Side-chain replacements in a minibinder for a Sphingobacterium SH3 domain-containing protein

Target sequence: MTRSTAFLLKTALFFGFLSNVLSINTFAQKAPKIYYATLSEGVKLYASPSIQADALATVAYGSQVTFSNSDIDQLEMVNNSLVINGTRTYWMKVIYNTVKGYVLKNNFATIKPPKENTGALSDWVKQLSQPIGNKWENGKISETLSESENDNYFSRQIFQNGMLLTSTSGFDVNFSEALQIPHTDVLTVYNLIKNIGSFYRILKLNTALPEGNTIVKDSEGNVYQWKILRKTQEGSEDKSLKSIEIIWNNGINNTLSISAMGNDIVVFYENTL

Starting binder, 72 residues: MIRVRVQSAAERVERDGQLYLVVDKLFAVEVDDVTMHALRVVPVPIDESDDPDEVVREAAEVAQREVLRKAS

Here is the predicted structure of the unmutated complex.
Amino acid sequence: MTRSTAFLLKTALFFGFLSNVLSINTFAQKAPKIYYATLSEGVKLYASPSIQADALATVAYGSQVTFSNSDIDQLEMVNNSLVINGTRTYWMKVIYNTVKGYVLKNNFATIKPPKENTGALSDWVKQLSQPIGNKWENGKISETLSESENDNYFSRQIFQNGMLLTSTSGFDVNFSEALQIPHTDVLTVYNLIKNIGSFYRILKLNTALPEGNTIVKDSEGNVYQWKILRKTQEGSEDKSLKSIEIIWNNGINNTLSISAMGNDIVVFYENTL
Amino acid sequence: MIRVRVQSAAERVERDGQLYLVVDKLFAVEVDDVTMHALRVVPVPIDESDDPDEVVREAAEVAQREVLRKAS
């Protein structure tokens, strides 16, 4: 039989545990969310939800801010929106190194941006997560599972964070790579990948995402065709950004696309001879 | 107009005595002159009598319907 002192201690620890469990459960449903700055020059932290407000700090590229995720802060965010280059974004109240302020949500992501000198999508994915199981390589790409020395080769790797990386190389396709990213959006992924070396020169030609289809030229005369797909969403006057496709020829044919398929975003790069 | 191109690859996998054909699909879907891309990975239980090419084709048809629905 447990003594009365041991019972009271167990009871007090149980109530303390229950109170912590209830707080943890409530906190888990509304846990603070971490965001990372995606602009290589840094992101201004403002005293109020206006670009005319005092700048309290600059959040360095890849640095963390914390959004409380409370009902009050969520309500304030949805009530302080604006449209930038055809896409709606929000003033998000965050904490950066103990300083409270406002940032534009479109300049942040819940995914860590690429480290400096990240050359490819595959290098970035490996910074973010561990693979699940073995990488499958040397799969044959066909509509009919035939084998040939001239068939394209295929690889697939699945990661613990839910990302899926595939690549193709071979006779008809010089190189292609696809990365599926769950629970994000086209604009966020655009801001993330423009810091990857393979895409930096193309995506940094514009100071901002074009609102619609356009042609962009670099200083060497290369021509980049931008195609922007936006679709009206039911119950909203806003159009959602569904796809960005960029096509160029620099001696070989190149395509870069960022596509929304439900809640998943697919980055696709291909060059062909 | 919506146009679709599909590339497939498949891997034979055994798990707990059950054979699977794990089918990878890359879809290119043209919507209003813009190409969108989708990936699907479909594990299909098979036995030795199944035609792997038919399994791949059937998996593509199912996945394609879902992709077209999400693209539209």

The target is an SH3 domain-containing protein from Sphingobacterium, and the sequence shown may be only part of it. The site lies mostly on its strands, which offer nonpolar side chains such as W136, F154, L164, L229, M261, V266 and F268 among polar ones such as R156, K227, K242, E245 and S259. The binder lays its fourth strand along this surface, with further contacts from neighboring strands, loops and its helix.

All structures and binding outcomes here come from calculation, and none has been measured. Each variant is compared with the parent sequence, meaning the best design up to that point.

The first replacement is S72->F, at the binder's C-terminus, where the serine makes a backbone hydrogen bond to target K231. This variant is predicted to destabilize the complex. The phenylalanine finds no lasting contact, and the hydrogen bond is gone. A large nonpolar ring at the chain end probably has nowhere to bury itself, so S72 stays.

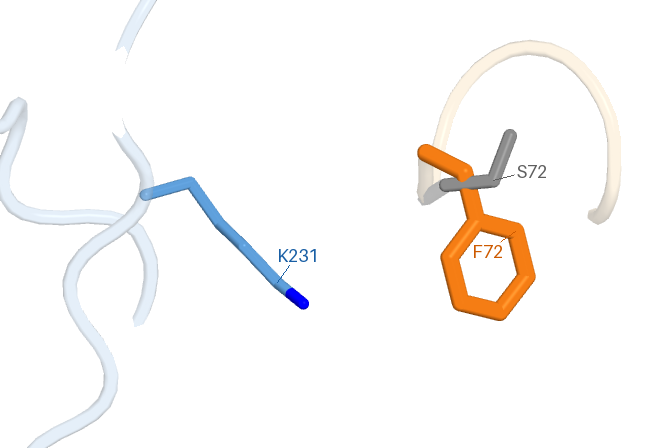
S72->F beside target K231, with the old side chain in gray, the new one in orange and target residues in blue. Here and below, any dashes link polar atoms that lie close in one sampled model; the text goes by what most predictions agree on, which may be fewer bonds.

V31->F enlarges a side chain on the binder's third strand that rests against target L229. The prediction is a less stable complex. F31 keeps L229 and reaches target K231, while elsewhere binder E11 gains a hydrogen bond to target W136. The added contacts do not account for the loss, though the ring may be too bulky to sit comfortably here.

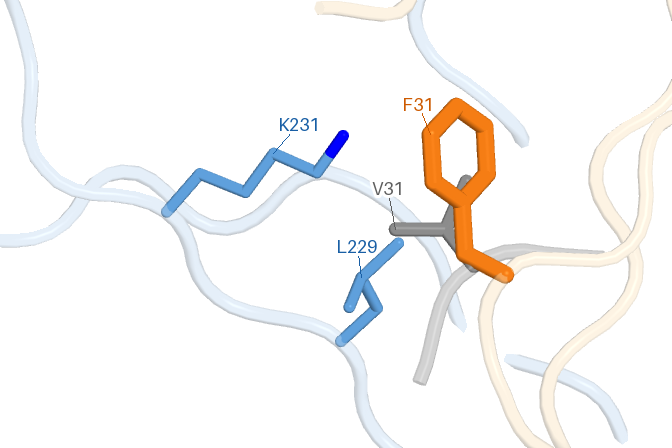
V31->F with target L229 and K231.

On the same strand, L26->F replaces a leucine that lies against target F268. It is predicted to destabilize the complex. The new ring touches target F154 and T166 and no longer meets F268. Both side chains are hydrophobic, so shape is the likely difference, with the branched leucine fitting this spot better than a flat ring.

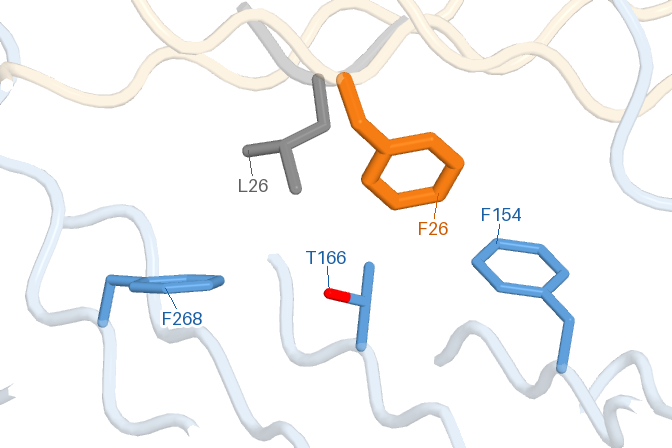
L26->F with target F154, T166 and F268.

V31->A shortens the valine that touches target L229. Predicted stability is about unchanged, and the parent sequence is retained. Alanine makes no lasting contact. Binder L26 also loses target F268 and binder M36 loses target M261, while binder L39 gains a backbone hydrogen bond to target Q180. Taken with V31->F, this suggests that position 31 tolerates less bulk more readily than more, and that its own contact with L229 contributes little.

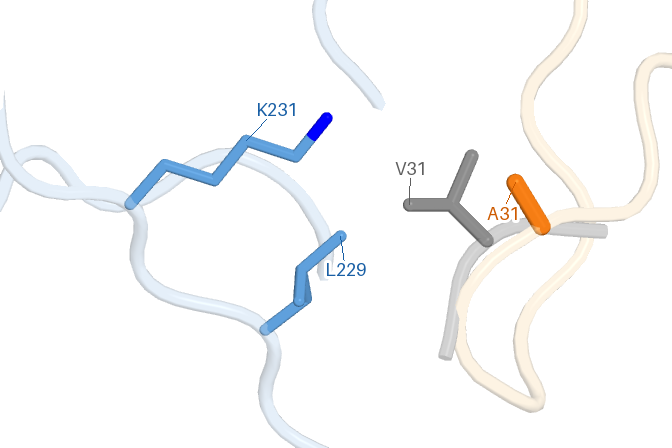
V31->A with target L229 and K231.

K70->L sits near the end of the binder's helix, where the lysine leans on target M261. This replacement is predicted to stabilize the complex. L70 keeps the M261 contact and adds a backbone hydrogen bond to target K242. Leucine is plausibly a better partner for the nonpolar methionine, and removing a positive charge near K242 may let the helix end settle closer. The parent sequence now carries L70.

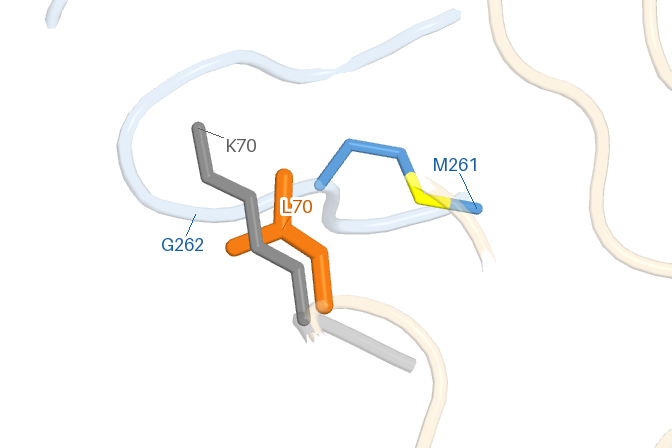
K70->L with target M261 and G262.

Earlier in the helix, E61->D shortens an acidic residue that has no persistent contact with the target. The predicted stability of the complex stays much the same. D61 makes no lasting contact either, and an exchange that preserves charge outside the interface would be expected to matter little. E61 remains.

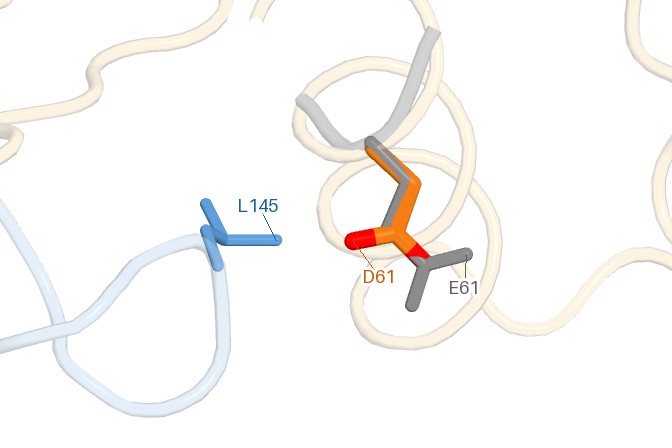
E61->D with target L145.

L39->H changes the binder's fourth strand, where the leucine in the current parent sequence nestles among target L164, T166, A178 and V266. The complex is predicted to be destabilized. Histidine holds on to L164 and T166 but loses A178 and V266. Binder L26 shifts from target F268 to F154, and binder E54 gains a salt bridge to target R3. A flat, polar ring probably fills this mostly nonpolar hollow less well than leucine.

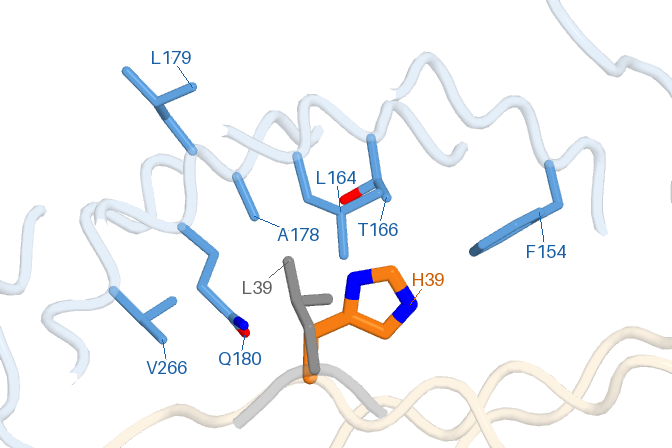
L39->H with target F154, L164, T166, A178, L179, Q180 and V266.

On the binder's second strand, E11->I replaces a glutamate that lies against target W136 and forms a salt bridge with target R156. Calculation predicts that it destabilizes the complex. Isoleucine still touches the tryptophan but cannot pair with the arginine. The charge therefore seems to be what makes glutamate useful here, and a more hydrophobic neighbor for W136 does not make up for it.

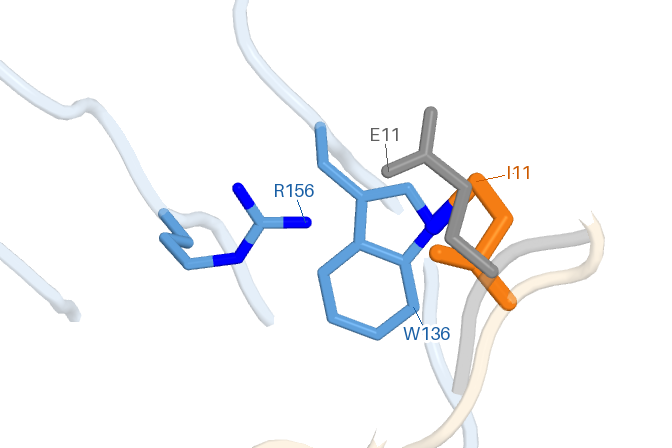
E11->I with target W136 and R156.

F27->K puts a charge on the binder's third strand, in place of a phenylalanine with no persistent target contact. This variant is predicted to destabilize the complex severely. The calculation cannot place the binder on the target reliably, so no new contacts can be assigned. One possibility is that F27 supports the binder's own hydrophobic core, and that lysine disturbs the fold presenting the interface. The phenylalanine is kept.

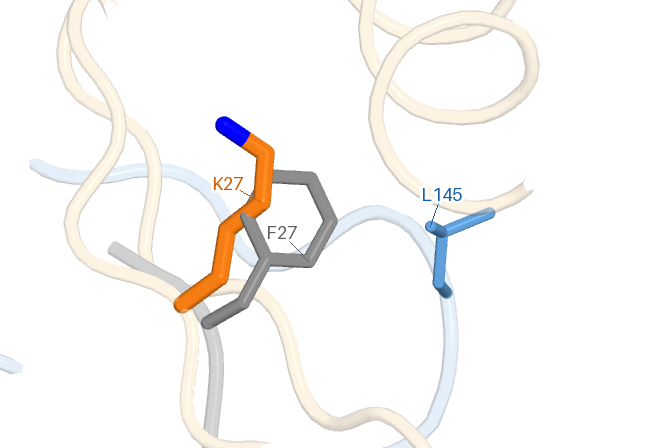
F27->K, overlaid on the pose of the parent sequence, with target L145.

R40->L is on the binder's fourth strand, where the arginine only grazes target Q180. A less stable complex is predicted. The leucine touches target F15, a residue near the N-terminus and outside the main site. The contacts give no clear reason for the decline, though a polar side chain may be better suited to this edge of the interface.

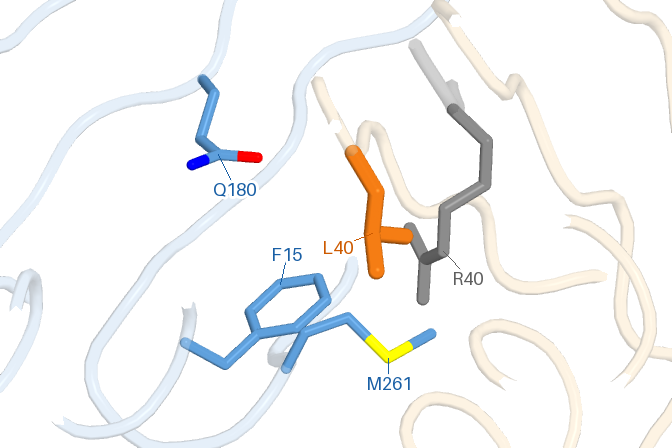
R40->L with target F15, Q180 and M261.

L39->F offers a nonpolar ring in place of the leucine held by target L164, T166, A178 and V266. The replacement is predicted to destabilize the complex. Like histidine, phenylalanine keeps L164 and T166 while losing A178 and V266. In addition, binder A9 parts from target W136 and binder V41 from target L164. Since a polar and a nonpolar ring give up the same contacts, polarity alone cannot be the explanation, and the hollow probably prefers the shape of leucine.

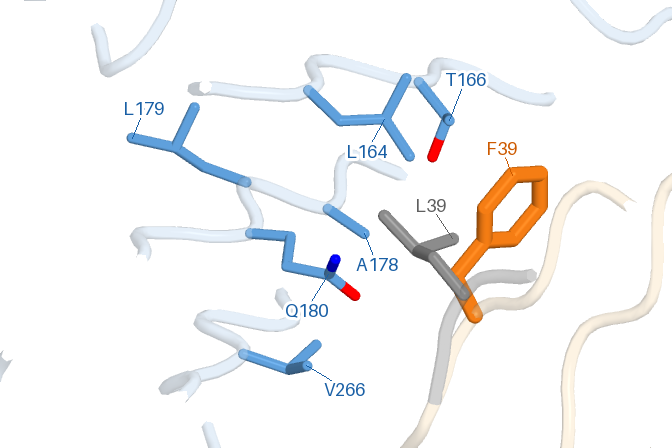
L39->F with target L164, T166, A178, L179, Q180 and V266.

M36->V, also on the fourth strand, replaces a methionine that stretches across target L229, K242, S243, S259 and M261. With valine, the complex is predicted to lose stability. V36 reaches only S259 and M261. Although valine generally suits a strand, it appears too short to cover the surface that the long, flexible methionine spans.

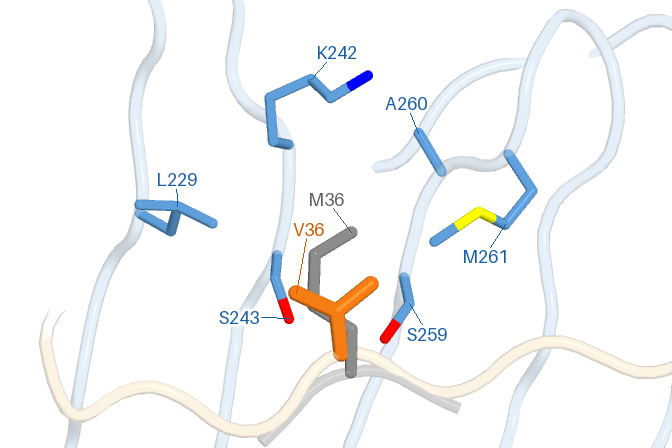
M36->V with target L229, K242, S243, S259, A260 and M261.

Q7->K lies in a binder loop, where the glutamine now just brushes target I141 and T168. It is predicted to leave the stability of the complex essentially as it was. The lysine rests against target D151 and forms a salt bridge with target E270. Those acidic neighbors suit a positive charge, but the cost of taking the charges out of water and ordering a flexible side chain may cancel the benefit. The parent sequence keeps Q7.

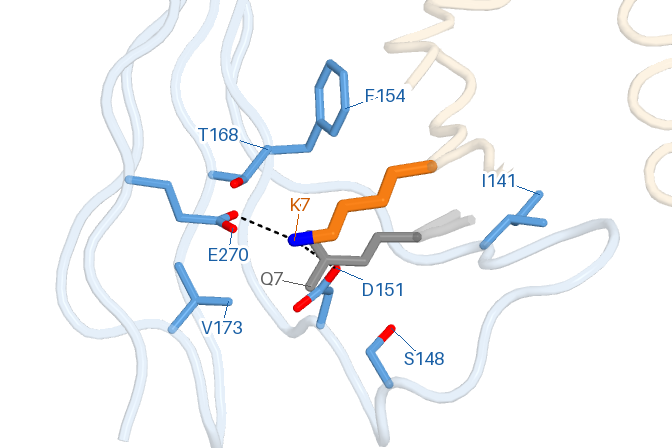
Q7->K with target I141, S148, D151, F154, T168, V173 and E270.

Next door, S8->N replaces a serine whose backbone hydrogen bonds to the backbone of target S142. The variant is predicted to stabilize the complex. N8 makes only glancing contact with target I141 and S142, and both the S142 hydrogen bond and the distant one between binder S72 and target K231 disappear. The contacts do not explain the gain. Asparagine readily adopts turn conformations and may help the loop take a favorable shape, but that is conjecture. N8 joins L70 in the parent sequence.

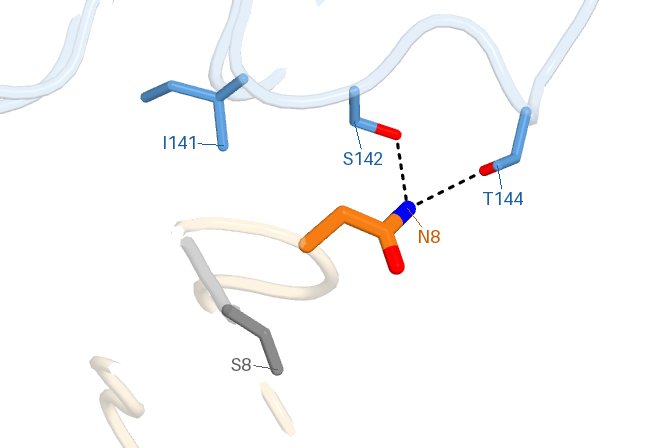
S8->N with target I141, S142 and T144.

H37->Y is in the middle of the binder's fourth strand. The histidine hydrogen bonds to target S257, makes a backbone hydrogen bond to target S259 and lies against target F268. Tyrosine here is predicted to destabilize the complex. It keeps the S259 bond and F268 contact and reaches target V266, but touches S257 without hydrogen bonding to it. Elsewhere, binder Q7 gains target I141 and binder A71 gains a backbone hydrogen bond to target K231, while binder V6, D32 and M36 lose target F154, L229 and S243, respectively. The likely cost is the lost S257 bond, together with the rearrangement around a longer ring.

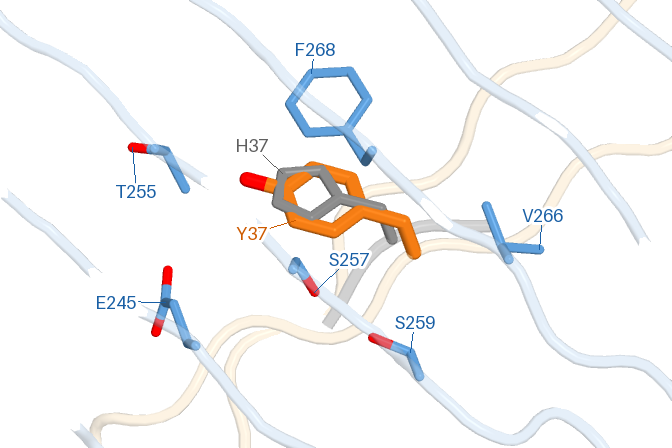
H37->Y with target E245, T255, S257, S259, V266 and F268.

The best design overall carries K70->L and S8->N. It is predicted to form a far more stable complex than the starting binder, and its interface is modelled with confidence.

Final binder: MIRVRVQNAAERVERDGQLYLVVDKLFAVEVDDVTMHALRVVPVPIDESDDPDEVVREAAEVAQREVLRLAS

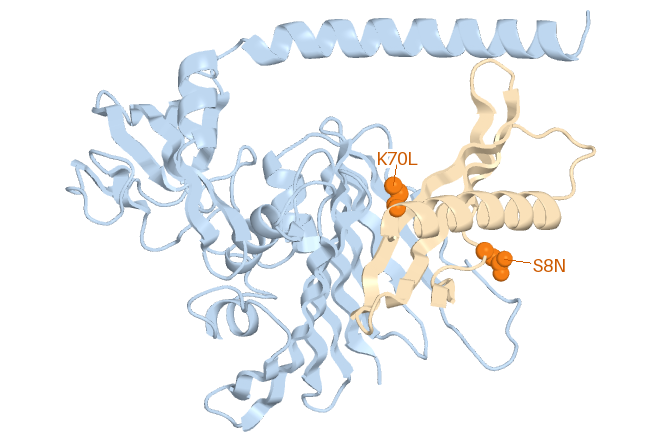
The whole final complex, with the target in pale blue, the binder in pale orange and the side chains that differ from the start as orange spheres.

Against this target, the predictions favor a binder strand held by backbone hydrogen bonds to target K227, E245 and S259, with side chains closely matched to the surface. On that strand they favor a long, flexible methionine at binder position 36 to span target L229 to M261, a histidine at 37 to bond with target S257, and a leucine at 39 for the hollow around target L164, T166 and A178. Beside it, they favor leucine at 26 against target F268 and an acidic residue at 11 for target R156, which binder D24 also engages. The predicted gains come at the margins, from leucine at 70 against target M261 and, for less clear reasons, asparagine at 8.

The predictions argue against larger rings at binder positions 26, 31, 37, 39 and 72, against shortening M36, and against trading the charge of E11 or R40 for a nonpolar side chain. Above all they favor keeping F27 over lysine, even though it makes no lasting target contact. Lysine at 7, alanine at 31 and aspartate at 61 are tolerated without predicted benefit.